# Designing a minibinder against a YubB ferredoxin-like protein

The target is a YubB ferredoxin-like domain-containing protein from Bacteroidota.

Target sequence: MTKLWTTEEINEYETLFKTSQAFIGQKIEKISFYLDKDDIDFNEQPNQYGKSLLNAIEIEISRESYCLGNLFFGQNYDGLNVLFGKTTDFENVEGKKLASYPSEIVGKQITKTVIYWTKSNWGKYFVPQEIEFRSENSFFICSAIEVNNGELNCTLTDEMLVVENDLTLQKFQLGQYGIGKNERYVFENLEELIENEKNIN

Starting binder: SETIYQILARLLKVRILTKFPDLSGIDFDDVESEEELNDLMDELADIKDANEDPEVRRKMRKVLYVMREMEKRKLARQQ

Folding the sequences together gives this model.
Amino acid sequence: MTKLWTTEEINEYETLFKTSQAFIGQKIEKISFYLDKDDIDFNEQPNQYGKSLLNAIEIEISRESYCLGNLFFGQNYDGLNVLFGKTTDFENVEGKKLASYPSEIVGKQITKTVIYWTKSNWGKYFVPQEIEFRSENSFFICSAIEVNNGELNCTLTDEMLVVENDLTLQKFQLGQYGIGKNERYVFENLEELIENEKNIN
Amino acid sequence: SETIYQILARLLKVRILTKFPDLSGIDFDDVESEEELNDLMDELADIKDANEDPEVRRKMRKVLYVMREMEKRKLARQQ
């Protein structure tokens, strides 16, 4: 029995596909995020795997701002997924400081965007796990995973991990290295995703 | 059948113990009402505020924020 899609879910995924595709050929001018007072030593955070973020990131592309972060998907999933939204949809930003995120992809033209989907923990439907921005010689992946006690956790995560190094992607089979091996799926559009979701048995 | 508050308490247990396994002494399993769930979240908030480690405080703050938002969403669905 396939999932009954709500209008909100259709809109959320349509926005994710449409917004990500619109970035191709454009330049990332700035990446920012909100620091709460407990994140003041962001640069001292262990970077073995990447940067752990609790808040949405704000991406400036062609003089427009976009918020990407973890949001509740629809009404039937109790976890957070990588989605576009308003900053206020992700967290209360009162008392937080906006800071630049130092990424090598800033200032470069986006040549590719990829959404990596995974099956929910119960295997009933696809959820957006990661979004990748790629330039000629750099990449920037946001993934709905977190690091706890030095280990990656992909179950009921409340954080987003930003990964910009290929060794982390390979080690933990993220992004393209997760296709066929760590339940990473790529779809051209929402129609293809829905068709494949009908075949989850 | 499991109540909404029992479901929320179980999700809270997973989120907290995955990040902070040393909190296994907290009883997540006897929550059957909104008052009991709120009392549990208030206890976790007190533990958060007393902790000297900023990493623990920020992660617990996020979990509690997510759980309160999830509670709002599940209560709205009952309507």
């Amino acid at each position: 029995m396939t999932k009954l899609w709500t209008t909100e879910e259709i809109n959320e995924y349509e926005t994710l596909f449409k917004t990500s595709q619109a970035f191709i050929g454009q330049k990332i001018e700035k990446i920012s995020f909100y620091l709460d007072k407990d994140d003041i030593d962001f640069n001292e955070q262990p970077n073995q795997y990447g940067k752990s973020l609790l808040n949405a990131i704000e991406i400036e592309i062609s003089r427009e701002s976009y918020c990407l972060g973890n949001l509740f998907f629809g009404q039937n999933y109790d976890g957070l997924n990588v989605l576009f939204g308003k900053t206020t949809d992700f967290e209360n930003v009162e008392g937080k400081k906006l800071a630049s995120y130092p990424s090598e992809i800033v200032g470069k033209q986006i040549t590719k965007t990829v959404i990596y989907w995974t099956k929910s923990n119960w295997g009933k439907y696809f959820v957006p796990q990661e979004i990748e921005f790629r330039s000629e010689n750099s990449f920037f992946i946001c993934s709905a995973i977190e690091v706890n006690n030095g280990e990656l956790n992909c179950t009921l995560t409340d954080e987003m991990l930003v990964v910009e190094n290929d060794l982390t992607l390979q080690k933990f089979q993220l992004g393209q290295y997760g296709i066929g091996k760590n339940e990473r799926y790529v779809f051209e559009n929402l129609e293809e995703l829905i068709e494949n979701e009908k075949n989850i048995n | 059948s499991e109540t909404i508050y029992q479901i929320l308490a179980r999700l809270l247990k997973v989120r907290i113990l995955t990040k902070f396994p040393d909190l296994s002494g907290i009883d997540f399993d006897d929550v059957e009402s909104e008052e009991e769930l709120n009392d549990l979240m208030d206890e976790l908030a007190d533990i958060k505020d007393a902790n000297e480690d900023p990493e623990v405080r920020r992660k617990m703050r996020k979990v509690l924020y997510v759980m309160r938002e999830m509670e709002k969403r599940k209560l709205a669905r009952q309507q």

However plausible, the structures and binding effects described here are computed, not measured.

## Helices 1 and 3 against the acidic surface

Trial 1. What does V14Y+K19V do to the binder's helix 1?

Prediction: It ranks far worse than the start. V14 originally rests on target L156, and K19 forms salt bridges with target E146 and D158. The variant has no reliable placement. Added bulk, lost charge or both could be responsible.

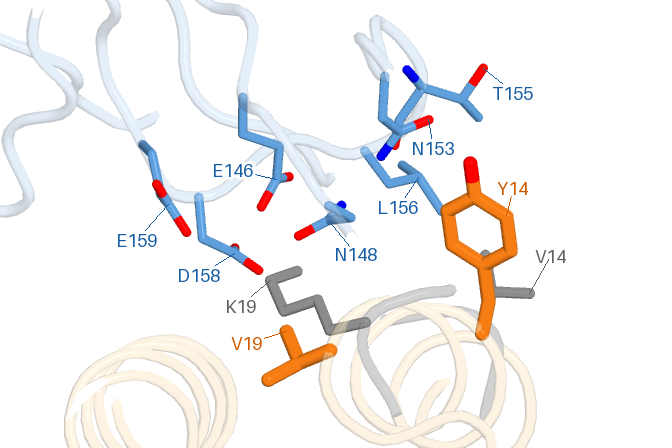
V14Y+K19V overlaid on the earlier pose near target E146, L156 and D158, with old side chains gray, new ones orange and target residues blue. These views use one predicted model apiece and draw its polar contacts as dashes; a bond that most other predictions lack is treated as absent in the text.

Trial 2. Does K59R, in helix 3, make a difference?

Prediction: It ranks better and becomes the best design so far. Arginine keeps lysine's salt bridge to target E159, adds one to E146 and hydrogen-bonds to N148. Its broad guanidinium group probably suits this cluster because it can engage neighboring oxygens at once.

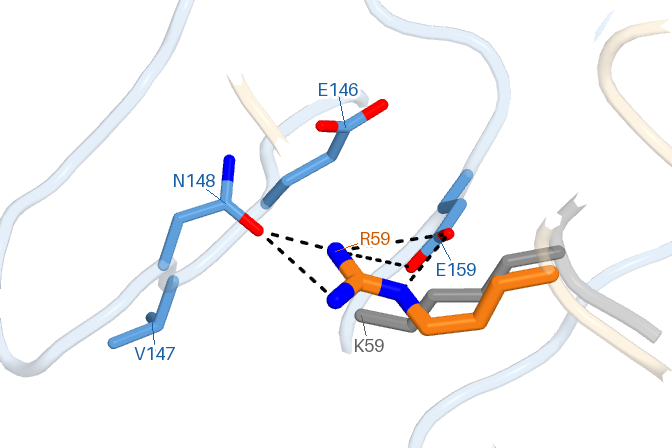
K59R beside target E146, N148 and E159.

Trial 3. How does helix 3 respond to V56F+Y65F?

Prediction: The pair ranks far worse. Beforehand, V56 has no lasting contact and Y65 lies against target N92. Afterward the binder's position is uncertain, so contacts cannot explain the drop.

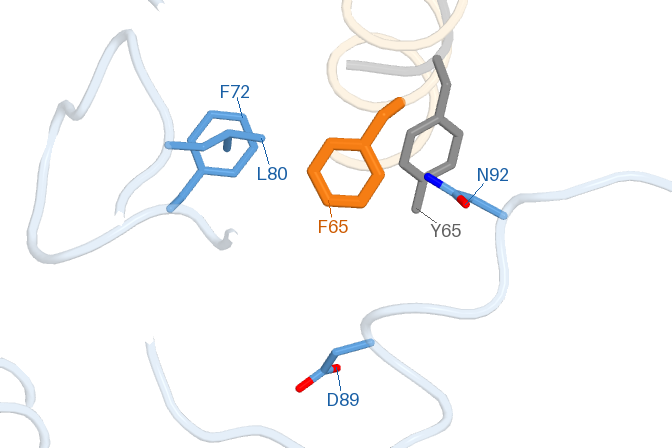
Y65F overlaid on the earlier pose near target F72, D89 and N92.

Trial 4. What comes of L11Y+R61N, in helices 1 and 3?

Prediction: The ranking hardly moves. Position 11 trades packing on target L156 for W122, while N61 gives up arginine's salt bridges to target D36 and D38, along with its proximity to the like-charged K37. Gains and losses may cancel.

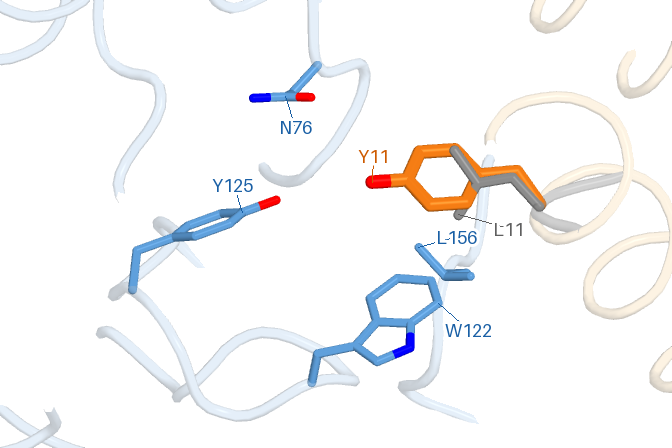
L11Y near target W122 and L156, with the old binder overlaid on the new pose.

Trial 5. What if the same helices carry K19F+K62R?

Prediction: This design ranks far worse and cannot be placed with confidence. Phenylalanine cannot replace K19's salt bridges. K62 had hydrogen-bonded to target N70 and the backbone of L54 and D158. Losing the charge at 19, as in trial 1, is a suspect, but neither edit is isolated.

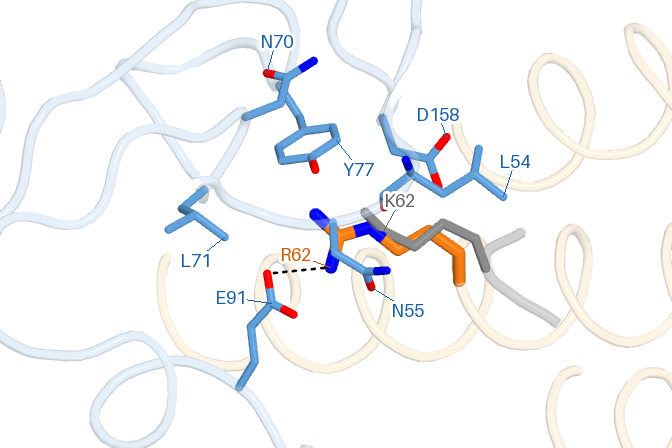
K62R among target L54, N70, E91 and D158.

Trial 6. How does R15N+Y65A fare?

Prediction: It ranks far worse, with no dependable pose. In helix 1, R15 had paired with target D158, packed against L156 and hydrogen-bonded to the backbone of D78. Short, neutral asparagine is unlikely to do all that, though removing the ring at binder position 65 may also matter.

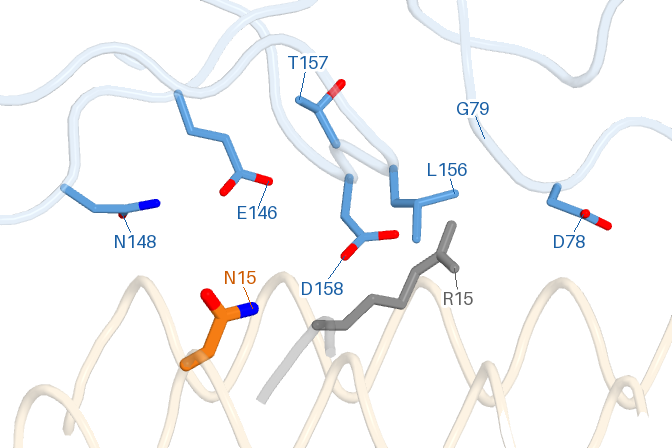
R15N overlaid on the earlier pose near target D78, L156 and D158.

## Around target N148 and D36

Trial 7. What follows from T18N+R58Y, in helices 1 and 3?

Prediction: The pair ranks better and joins K59R in the best design so far. Where T18 touched target N153, N18 hydrogen-bonds to the backbone of target T155 and, through its own backbone, to N148. Y58 lies against target D36, D39 and L54, without arginine's salt bridge to D39. This trial alone cannot divide the credit.

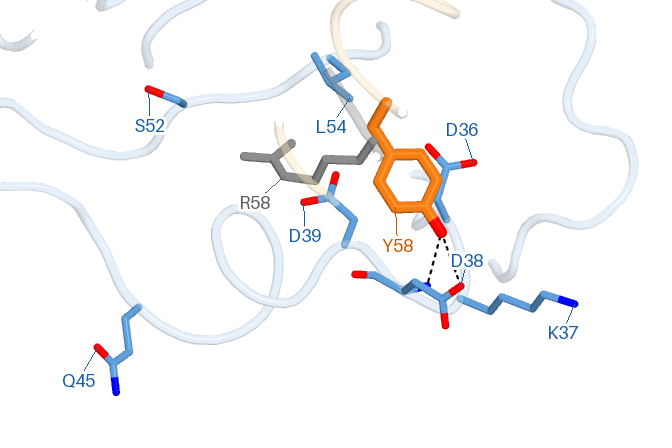
R58Y beside target D36, D39 and L54.

Trial 8. What is the effect of R59H?

Prediction: The variant ranks far worse, and its placement is unreliable. R59 had paired with target E159 and hydrogen-bonded to N148 and the backbone of V147. Histidine, shorter and mostly neutral, probably lacks the reach and charge that both lysine and arginine supply.

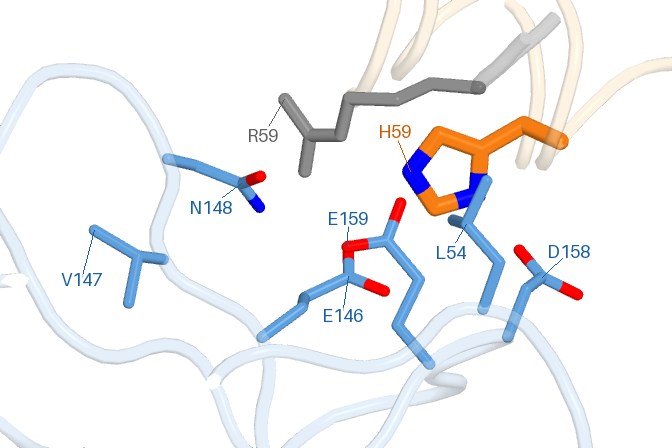
R59H overlaid on the earlier pose near target V147, N148 and E159.

Trial 9. What happens when Y58R restores the original residue?

Prediction: It ranks about the same, so Y58 stays. Like tyrosine, arginine lies against target D36 and L54, and it adds a salt bridge to D36. Since either residue serves, T18N is the likely source of the gain in trial 7.

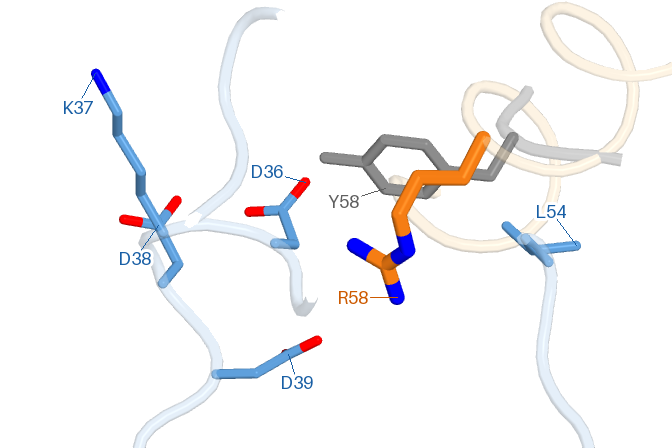
Y58R beside target D36, D39 and L54.

## Helix 3 near target Q75 and Y77

Trial 10. Does K74F change the ranking?

Prediction: It ranks essentially level and is not kept. Lysine's contact with target Q75 gives way to ring packing on Y77, while binder K62 and V66 lose their contacts with that tyrosine. The exchange may be roughly even.

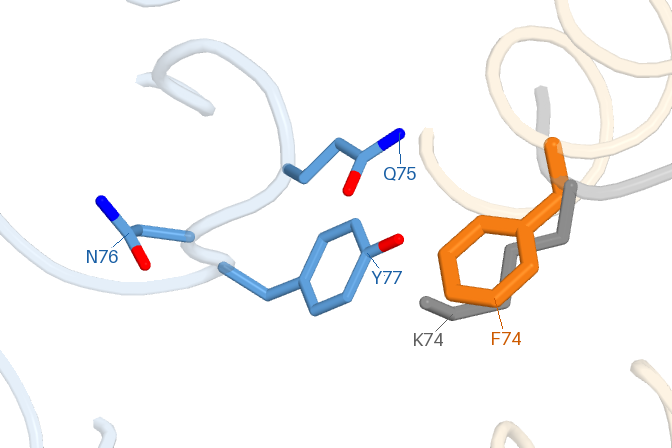
K74F beside target Q75, N76 and Y77.

Trial 11. What about R77L, near the binder's end?

Prediction: The ranking is much the same, and R77 stays. A salt bridge to target E8 disappears, and leucine only grazes target Q75. That outlying charge pair seems to contribute little.

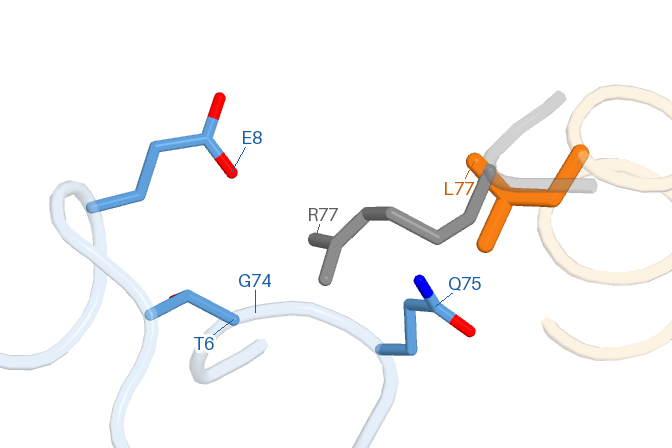
R77L near target E8 and Q75.

Trial 12. How does V66P play out in the middle of helix 3?

Prediction: It ranks far worse. V66 had rested on target Y77, and the variant finds no convincing pose. Proline lacks the backbone NH used in helical hydrogen bonding, so it probably distorts the helix that presents much of the interface.

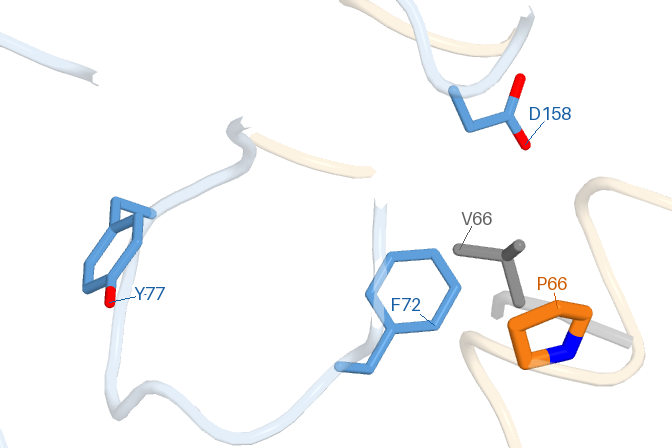
V66P near target F72, Y77 and D158.

## Target D158 and the surrounding interface

Trial 13. Where does K19E+P54A leave the design?

Prediction: It ranks far worse and sits differently on the target. K19's salt bridges to target E146 and D158 are gone. E19 hydrogen-bonds to target N148 but brings negative charge close to E146. Position 54, in helix 3, has no stable contact before or after, so charge reversal is the likelier cause, though it is not tested alone.

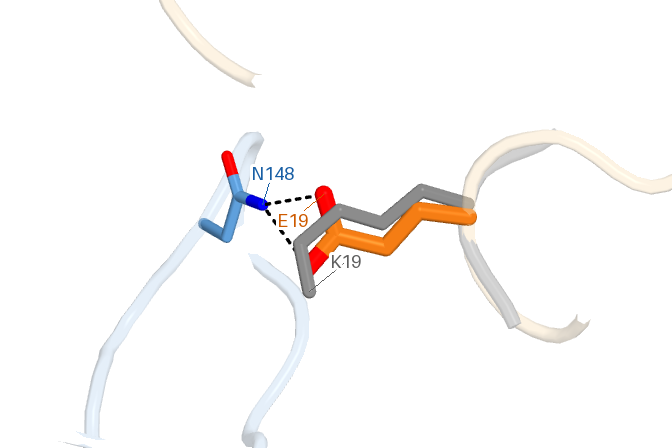
K19E near target N148, with the old binder overlaid on the new pose.

Trial 14. What does R61P+V63I do within helix 3?

Prediction: The result ranks far worse, with no trustworthy placement. R61 had paired with target D36, and V63 only brushed D158. Trial 4 tolerated asparagine at 61, which suggests helix disruption by proline more than lost charge, although V63I may contribute.

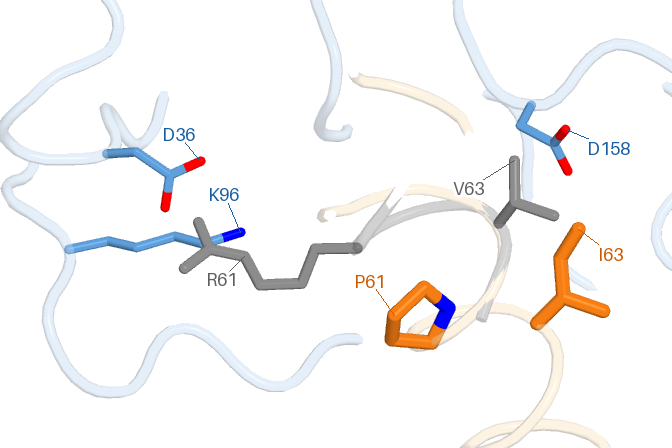
R61P+V63I overlaid on the earlier pose near target D36, K96 and D158.

Trial 15. How does Y58R+R73F, also in helix 3, compare?

Prediction: It ranks far worse, and the pose is unresolved. R73 had lain against target F72 and Q75 and donated a hydrogen bond to the backbone of G74, which a phenyl ring cannot do. Y58R alone changed little, implicating R73F or the combination.

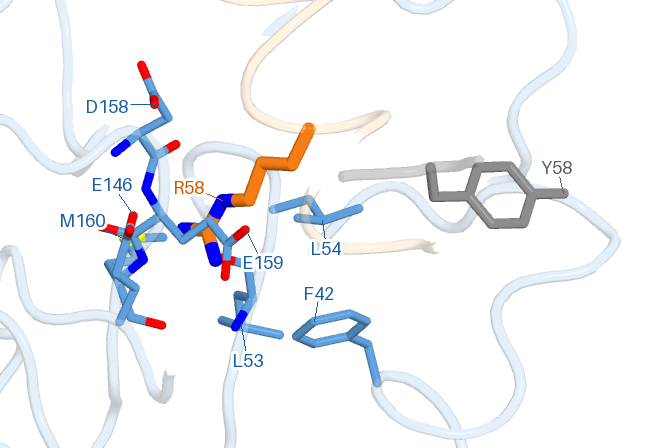
Y58R overlaid on the earlier pose near target F42, L53 and L54.

Trial 16. And what of N18E+Y58R?

Prediction: This pair also ranks far worse and lacks a reliable pose. Suspicion falls on N18E, since Y58R alone was harmless. Glutamate cannot donate asparagine's hydrogen bond to the backbone of target T155, and the acidic surface may repel it.

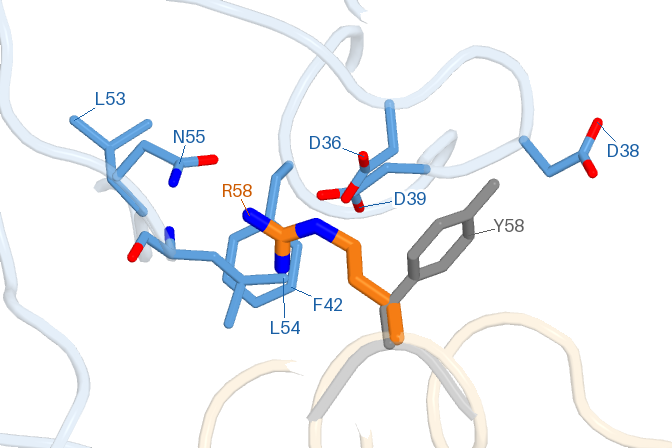
Y58R overlaid on the earlier pose near target D36, D39 and L54.

Trial 17. What happens with K62V in helix 3?

Prediction: The design ranks far worse, and the binder shifts. K62 had hydrogen-bonded to target Y77 and the backbone of L54 and D158, whereas valine scarcely reaches L54 and D158. The site appears to need a long, positive hydrogen-bond donor.

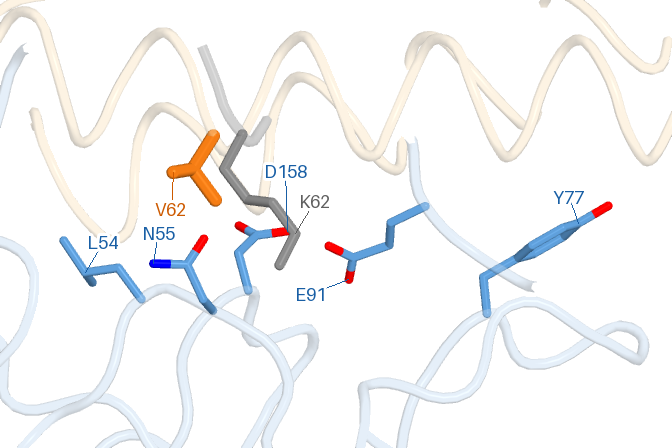
K62V among target L54, Y77 and D158.

Trial 18. What does L37F+K62R bring, in helices 2 and 3?

Prediction: It ranks better, and both edits are kept. R62 retains the hydrogen bond to the backbone of target D158, gives up those to L54 and Y77, and gains a salt bridge to E91. Binder position 37 makes no regular target contact either way. The new charge pair is a plausible explanation, but an indirect effect of F37 remains possible. The result also points to K19F as the problem in trial 5.

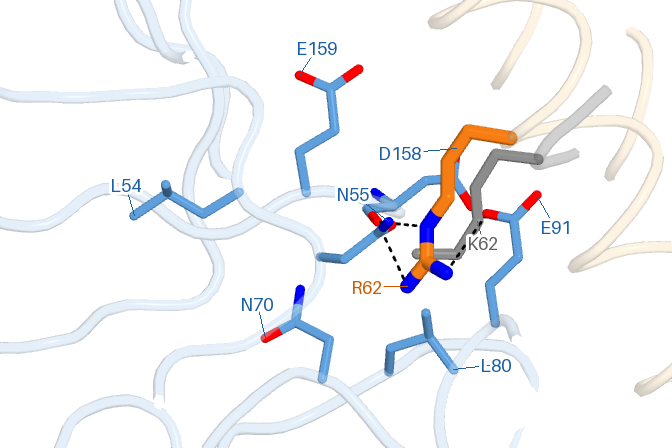
K62R among target L54, E91 and D158.

## What this target wants from a binder

The best design overall carries T18N+L37F+R58Y+K59R+K62R. It ranks far better than the start, and its interface is predicted with confidence.

Final binder: SETIYQILARLLKVRILNKFPDLSGIDFDDVESEEEFNDLMDELADIKDANEDPEVRYRMRRVLYVMREMEKRKLARQQ

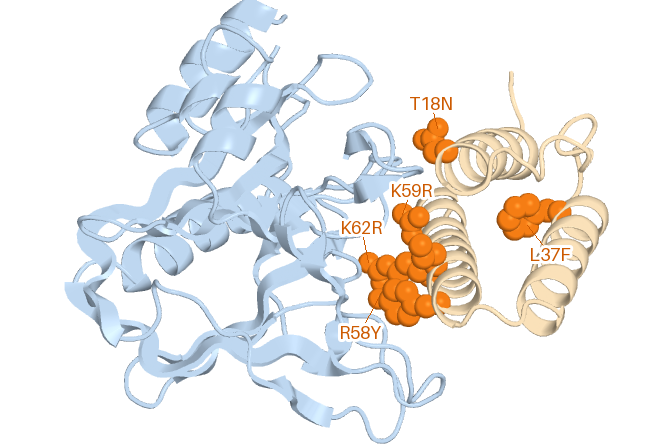
The final complex, with the target pale blue, the binder pale orange and side chains that differ from the start as orange spheres.

The predictions favor intact helices that present long, positive side chains to the target's acidic surface. The clearest cases are binder positions 59, where arginine reaches target N148 and E159, and 62, where lysine or arginine reaches the backbone of target D158. Paired edits also support keeping R15 and K19, facing target D158 and E146, and R73, against target F72. At binder position 18 they favor asparagine, a neutral donor to the target backbone.

Binder L11 and V14 supply nonpolar packing on target L156, as V66 does on target L80 and M70 on target F72, though the best side chains for these sites are not established. Binder positions 58, 74 and 77 tolerate the single edits tried.

The predictions argue against proline in helix 3, shorter neutral residues at 59 or 62, acidic residues at 18 or 19, and removing the positive charge at 15 or 19.